# Side-chain replacements in a minibinder for a DUF6299 protein

The target is a DUF6299 domain-containing protein from Streptomyces.

Target sequence: MLCAAPGPAAAAPGESITVDPTGKVAEDGTVTLSGTYRCTRAAGPVFITSSISQSRLDTRRSIGSSQALCDGAEHRWENTGKAPSNSVKPGKANVEATLMELRLTKGLPLPFFHAAQRQDVALSKG

Starting minibinder: PSKEEMRAIEAVVEHIYSLYKSGYSLANIEVVINWFKEKYKNKPVMLVVLEVTLEIIKEEKAAQ

Here is the predicted structure of the unmutated complex.
């Protein structure tokens, strides 16, 4: 089988997602990530998904999701998610953000990617 | 649960595992699971199945 793993592909023309170079981690473990996106057309709901990893040995953690508006204009996204206390620390983190549509195939949601970016960010207290 | 509910549970679990086996990330799968949780918010057996399925996938990915 020569099927490549499904995942973020190069953005379609006029579509993009970015990750801000800084993010936040609060004392209680709440992580906030943000950036911009643009998408034009979607058959189903589109979400911004985000995740972080802080070392090669660290399990990549999902940090919330947000629903996107795909009207062709640039918008901001912000995802907030809680990690166990002290499991995420201020400093460098690798963020992956995707602009992911759920298309129903035979009534079941199949992810389709409009855009993706991986970005090292600096997490600061707050 | 009814025969129809059991068929839905089987279809949903099969779909989630097919995404996992196809290489979708945990973040992608969590969004799909959340979509199912909203669709089946009035079906407590399905909700338990969705939580258990997510935990199993998390454990399998951590072991890789």
């Amino acid at each position: 089988m020569l099927c490549a793993a499904p995942g973020p592909a190069a953005a379609a023309p006029g579509e993009s997602i970015t990750v801000d170079p800084t993010g936040k981690v609060a004392e209680d473990g709440t992580v906030t990530l943000s950036g911009t996106y643009r998408c034009t057309r979607a058959a189903g709901p589109v979400f911004i998904t985000s995740s972080i990893s802080q070392s090669r040995l660290d399990t990549r953690r999902s940090i919330g999701s947000s629903q996107a508006l795909c009207d062709g204009a640039e918008h901001r996204w912000e995802n907030t998610g809680k990690a166990p206390s002290n499991s995420v620390k201020p400093g460098k983190a690798n963020v992956e953000a995707t602009l992911m549509e759920l298309r129903l195939t035979k009534g079941l949601p199949l992810p389709f990617f409009h855009a993706a970016q991986r970005q090292d960010v600096a997490l600061s207290k707050g | 649960p009814s025969k129809e509910e059991m068929r839905a549970i089987e279809a949903v679990v099969e779909h989630i595992y097919s995404l996992y086996k196809s290489g979708y990330s945990l973040a992608n799968i969590e969004v799909v699971i959340n979509w199912f949780k909203e669709k089946y918010k009035n079906k407590p057996v399905m909700l338990v199945v969705l939580e258990v399925t997510l935990e199993i996938i998390k454990e399998e990915k951590a072991a890789q």

Every structure and binding outcome here comes from computed models of the complex, and none is measured.

## The second helix and the loop before it

Problem: If the binder carried E30G/V31A, would its predicted binding get stronger?

Solution: No, it would stay about the same. In the starting design, binder E30 hydrogen-bonds to target S62, and binder V31 rests against target F47, T49 and M100. Neither smaller residue keeps a lasting contact, and the binder settles in a different orientation, so the tie does not show that the original contacts are dispensable. The starting design is kept.

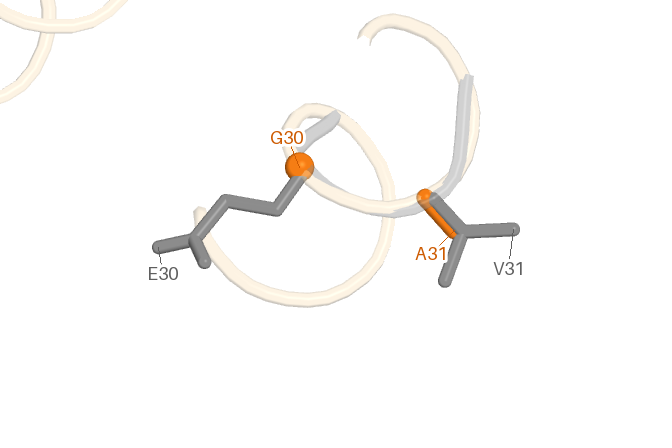
E30G/V31A, with the old binder laid onto the new pose, old side chains gray and new ones orange; target residues, blue in close-ups, are too distant to draw here. The close-ups each come from a single predicted structure, whose polar contacts are dashed; the description keeps to bonds found in a majority of the models.

Problem: Is L19F/G23V predicted to bring a gain in affinity?

Solution: No, predicted affinity falls sharply. Binder L19, on the first helix, lies against target P111, while the binder's loop residue G23 grazes target A5 and P6. The variant has no reliable placement. Added bulk or lost glycine flexibility could be responsible.

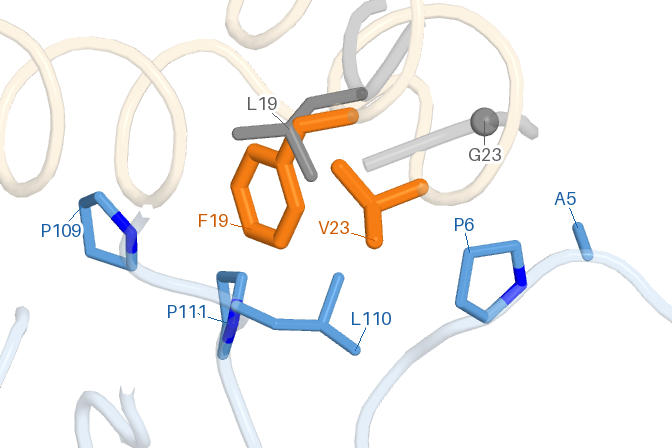
L19F/G23V laid onto the earlier pose, with target A5, P6 and P109 to P111.

Problem: If the L19R/G23A variant were made, would it be expected to lose grip on the target?

Solution: Yes, its modelled grip would loosen greatly. Arginine puts a charge where leucine meets the nonpolar ring of target P111, and no dependable complex emerges. Both variants at these positions also remove binder G23, so the cost could lie at either site.

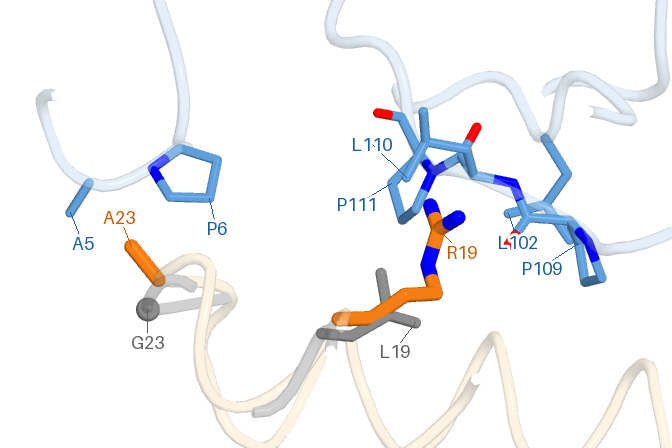
L19R/G23A laid onto the earlier pose, with target A5, P6, L102 and P109 to P111.

Problem: Does the S22E/E30L variant bind more tightly in the model than the starting design?

Solution: Yes, it is predicted to bind more tightly and becomes the best design so far. Binder S22 leans on target P6, whereas E22 has no stable partner. Binder L30 only brushes target S62, giving up the hydrogen bond, and binder V31 loses its packing against target T49. These losses do not explain the gain, and this pair alone cannot show which replacement helps.

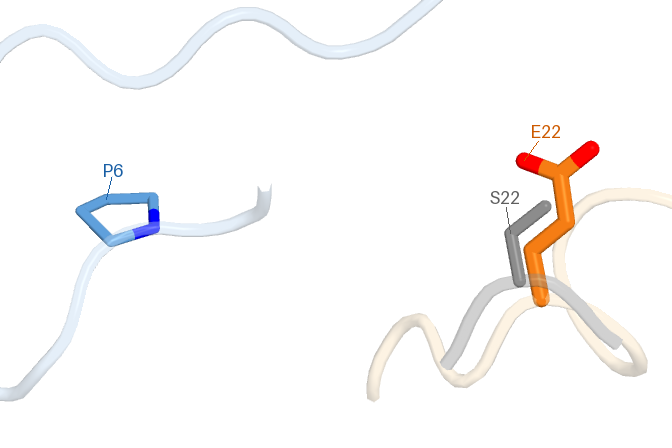
S22E beside target P6.

## Around the target's leucine and proline stretch

Problem: Would W35S strengthen the predicted binding of the S22E/E30L design?

Solution: No, predicted binding would weaken instead. Binder W35, on the second helix, spreads its indole ring over target L102, L104 and P109. Serine holds none of these contacts, and the binder shifts position, which suggests that this nonpolar patch needs a broad side chain to cover it.

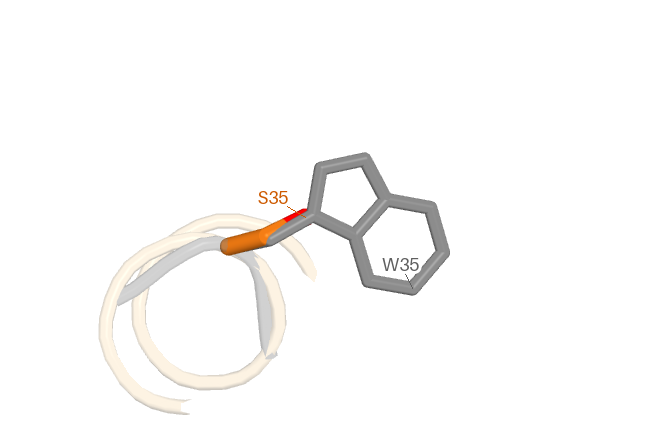
W35S, with the old binder laid onto the new pose and no target residue near enough to draw.

Problem: Does H15F/K39S raise the computed affinity?

Solution: No, it lowers it greatly. Binder H15 nestles against target L108, P109 and L110 and hydrogen-bonds to the P109 backbone, while binder K39 only skims target G107. The variant cannot be placed with any certainty. Phenylalanine keeps a ring but cannot form that bond, a plausible cause, although K39S may contribute.

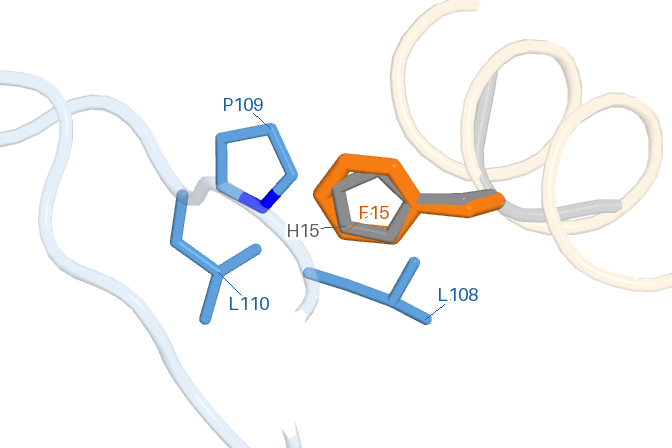
H15F laid onto the earlier pose, with target L108, P109 and L110.

## The edge near target S62

Problem: Would the L30K variant lose grip in the model?

Solution: Yes, its predicted grip would loosen markedly. Binder L30 makes only glancing contact with target S62, yet lysine here leaves no well-defined bound arrangement. So light a contact hardly explains the loss; a positive charge may be unwelcome at this position.

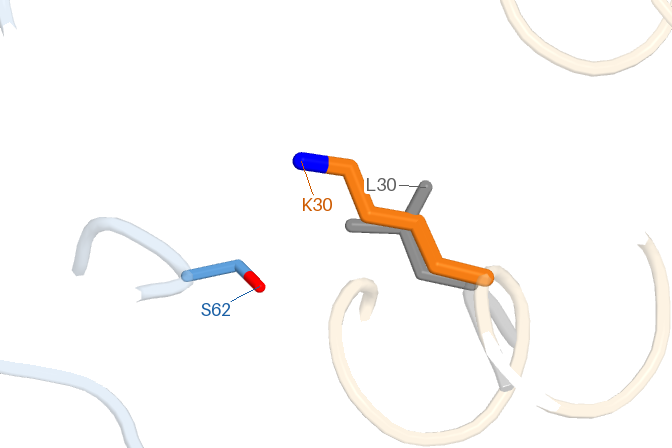
L30K beside target S62.

Problem: Is the A27N/F36M variant predicted to bind more tightly than the best design so far?

Solution: No, its modelled binding is weaker. Binder A27 lightly meets target T49, S50 and S62, and asparagine there packs against S62 and hydrogen-bonds to it. Binder F36 covers target L108 and P109, but methionine retains only P109. Meanwhile, binder W35 gains target P45 and F47, and binder V31 loses target L102. The lost nonpolar packing may outweigh the additions, though the two replacements cannot be separated.

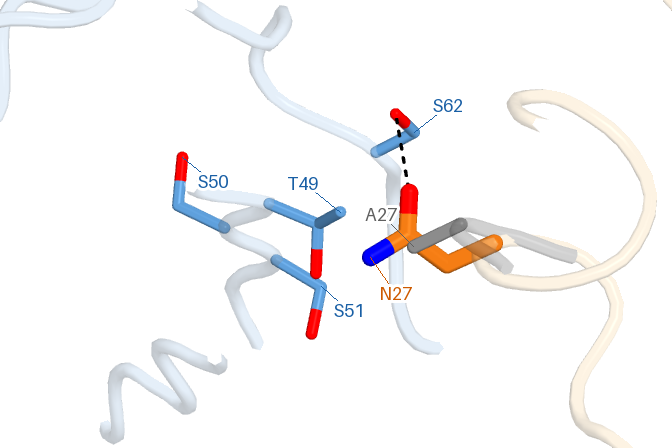
A27N with target T49, S50, S51 and S62.

Problem: If the binder carried A27D/N28L, would its computed binding get stronger?

Solution: No, it would be far weaker in the model. Binder N28 sits against target M100 and F113, which might seem good company for leucine, but the variant finds no convincing fit. Leucine may have an unsuitable shape, or aspartate at binder position 27 may be costly to shield from water beside target T49, S50 and S62.

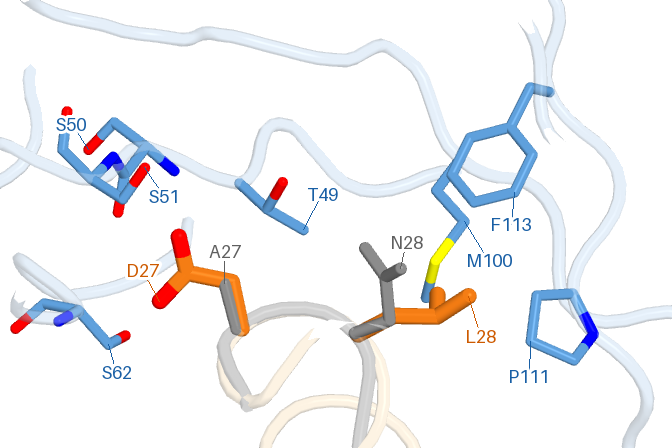
A27D/N28L laid onto the earlier pose, with target T49 to S51, S62, M100, P111 and F113.

## The central contacts and their rim

Problem: Is H15Y/N28I a gain-of-affinity pair in the model?

Solution: No, predicted affinity drops steeply. The pair alters both binder H15, which bonds to the backbone of target P109, and binder N28, which meets target M100 and F113. No trustworthy arrangement results. Tyrosine's hydroxyl may reach too far to mimic histidine, and branched isoleucine may fit poorly, but neither is tested alone.

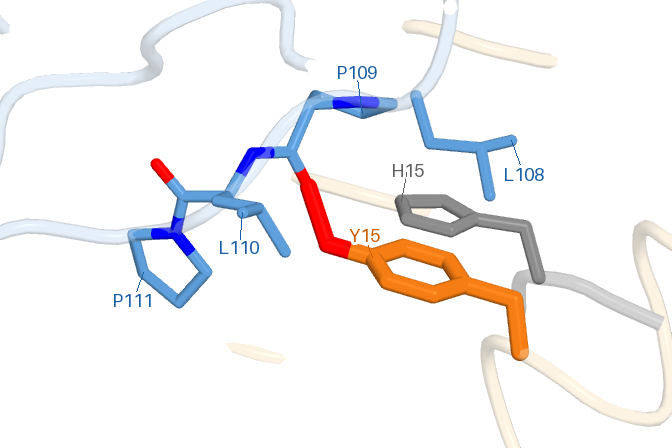
H15Y with target L108, P109, L110 and P111.

Problem: If the L30F variant were made, would its predicted grip slacken?

Solution: Yes, it is expected to loosen. Leucine's faint contact with target S62 disappears, and phenylalanine finds no lasting partner. A larger nonpolar side chain seems to have little to gain beside this small polar residue.

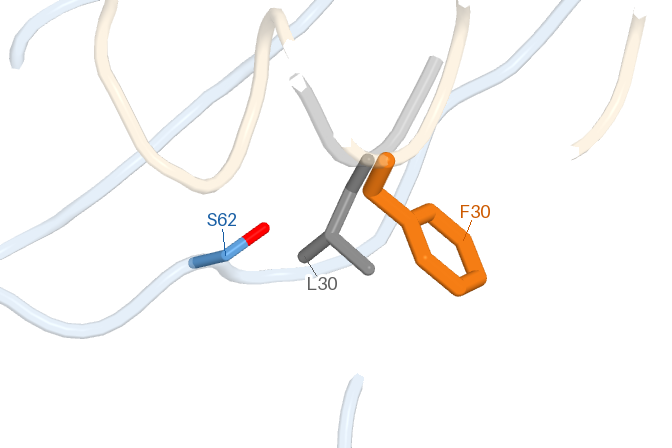
L30F beside target S62.

Problem: Does K3E/W35Y bind more tightly in the model than the best design so far?

Solution: No, predicted binding is weaker. Binder position 3 has no persistent target contact before or after, and binder Y35 meets the same target L102, L104 and P109 as tryptophan. The smaller ring may cover them less fully, in keeping with W35S, but an effect of the charge reversal cannot be excluded.

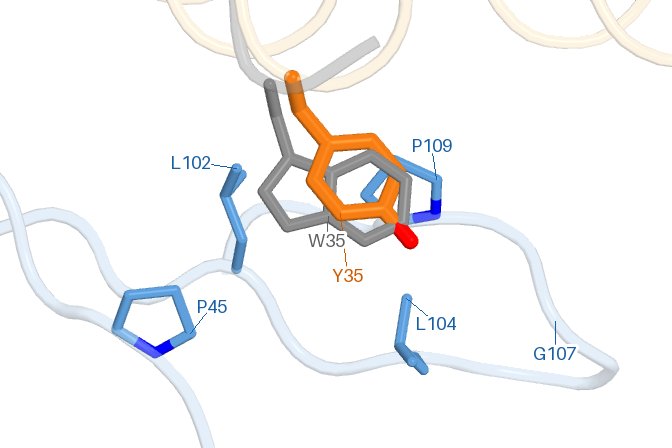
W35Y with target P45, L102, L104, G107 and P109.

Problem: Would H15F/V31A make predicted binding stronger?

Solution: No, it would weaken severely in the model. Binder H15 supplies the hydrogen bond to target P109, and binder V31 fits against target F47, M100 and L102. With the bonding group removed and the valine trimmed, the variant has no clear docking position. H15F is a suspect because it also appears in an earlier large loss, but V31A may share the blame.

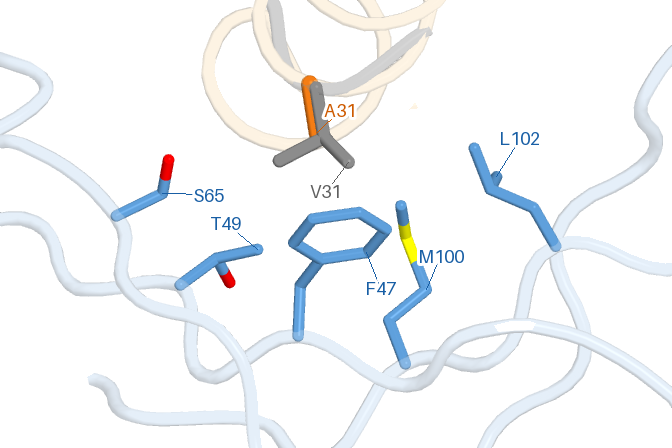
V31A laid onto the earlier pose, with target F47, T49, S65, M100 and L102.

## The third helix and the interface rim

Problem: Is E60K/K61F expected to increase affinity?

Solution: Yes, predicted affinity improves, and S22E/E30L/E60K/K61F is now the best design so far. Both positions lie on the binder's third helix, and neither engages the target consistently before or after. The contacts therefore do not explain the gain; an indirect effect on the binder's fold or charge is possible.

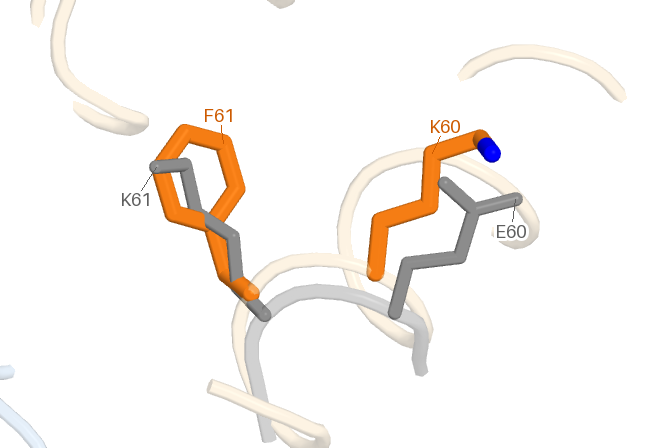
E60K/K61F, with no target residue near enough to draw.

Problem: Would L30E cost this design some of its modelled grip?

Solution: No, its predicted grip would tighten greatly, making S22E/E60K/K61F the best design so far. The replacement restores the starting glutamate, which, like leucine, only grazes target S62. The original hydrogen bond does not reappear, so contacts cannot account for the size of the gain. A preference for negative charge would fit the losses with lysine and phenylalanine. The result also hints that S22E/E30L came out ahead despite its leucine.

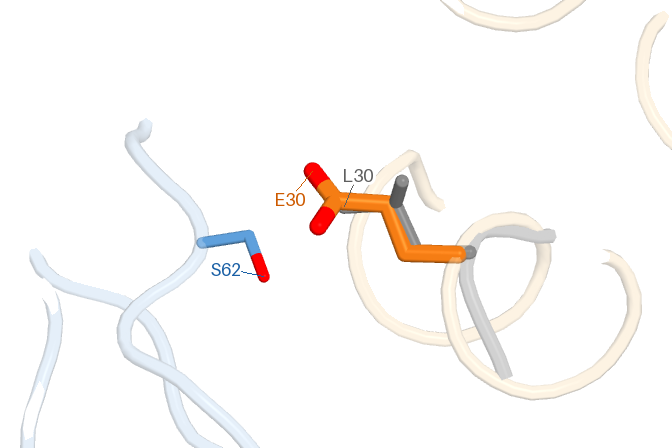
L30E beside target S62.

## The middle of the second helix

Problem: Is the V31F variant predicted to bind more tightly than the best design so far?

Solution: No, its computed binding is far weaker. Binder V31 tucks among target F47, M100 and L102, and with phenylalanine the model cannot settle on a complex. Both side chains are nonpolar, so the likely difficulty is a ring too large for the space.

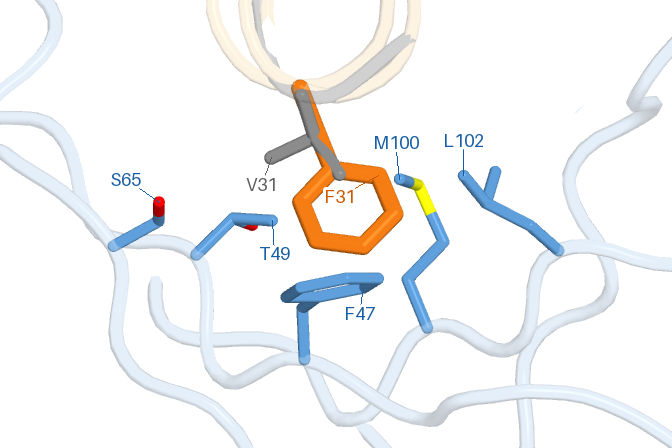
V31F laid onto the earlier pose, with target F47, T49, S65, M100 and L102.

Problem: If the binder carried H15L/V32Y, would its modelled binding get stronger?

Solution: No, it is predicted to weaken greatly. Binder V32 only skims target L102, P109 and P111, whereas tyrosine presses against these and M100 and hydrogen-bonds to the P109 backbone. Binder L15 still meets target P109 but lacks histidine's hydrogen bond and its contacts with target L108 and L110.

Elsewhere, binder L19 gains target L2 and P111, and binder E22 gains target L2, while binder Y24 loses target P6 and binder F36 loses target L108. The new contacts apparently cannot substitute for the arrangement around histidine, although either replacement could drive the loss.

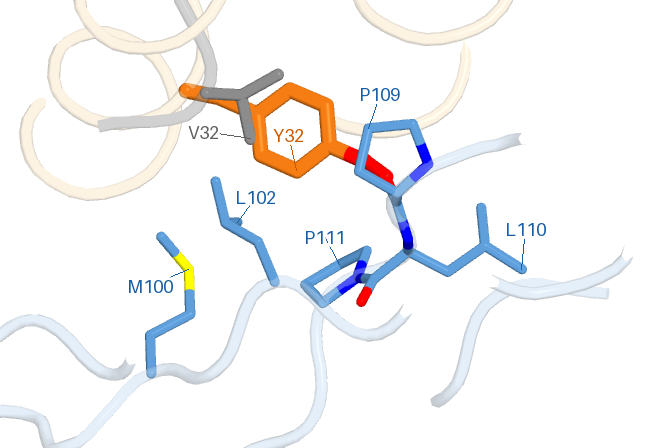
V32Y with target M100, L102, P109, L110 and P111.

Problem: Is E30T a gain-of-affinity replacement in the model?

Solution: No, it sharply reduces predicted affinity. Glutamate's light contact with target S62 is lost, and threonine forms no stable alternative. That small change explains little, but the result again fits a preference for negative charge. Threonine's branched side chain is also less suited to a helix.

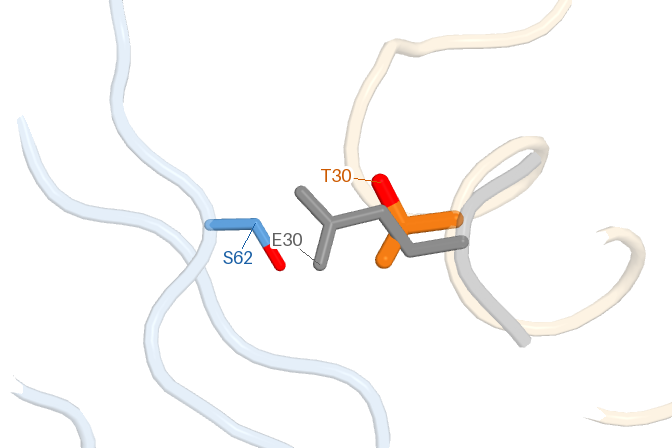
E30T beside target S62.

## The interface as a whole

The best design overall carries S22E/E60K/K61F. It is predicted to bind far better than the start, with an interface that is modelled with confidence.

Final sequence: PSKEEMRAIEAVVEHIYSLYKEGYSLANIEVVINWFKEKYKNKPVMLVVLEVTLEIIKEKFAAQ

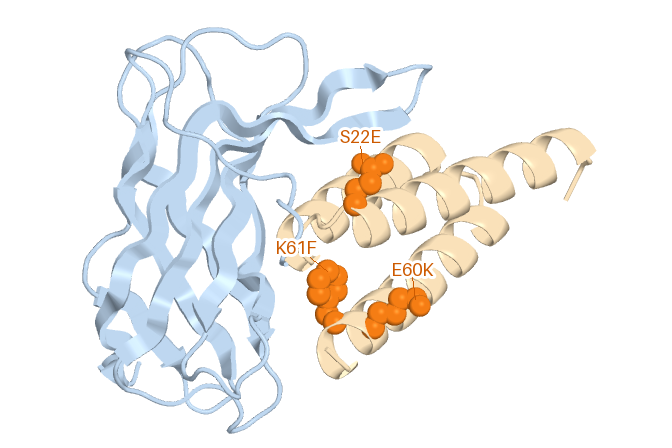
The whole final complex, with the target pale blue, the binder pale orange and side chains that differ from the start as orange spheres.

The predictions favor a binder that covers the target's nonpolar strand residues with closely fitted side chains. Binder H15 combines packing along target L108 to L110 with a hydrogen bond to the P109 backbone. Every variant lacking it fares far worse, though each carries another replacement. Binder Y24, never varied, meets target P6, P111 and F113. Binder N28 meets target M100 and F113, and paired replacements give no support for making it nonpolar.

Further along the second helix, the models favor compact valine at binder position 31 against target F47, M100 and L102, and broad tryptophan at binder position 35 over target L102, L104 and P109. Less certainly, they favor phenylalanine at binder position 36 over target L108 and P109. At the rim, glutamate is preferred at binder position 30 over leucine, phenylalanine, lysine or threonine. Binder E22, K60 and F61 accompany predicted gains without lasting target contacts.

The predictions argue against enlarging binder V31, shrinking W35, or replacing L19 and G23 together. They also caution against trading established contacts for new ones, since an added hydrogen bond or extra packing can accompany weaker predicted binding.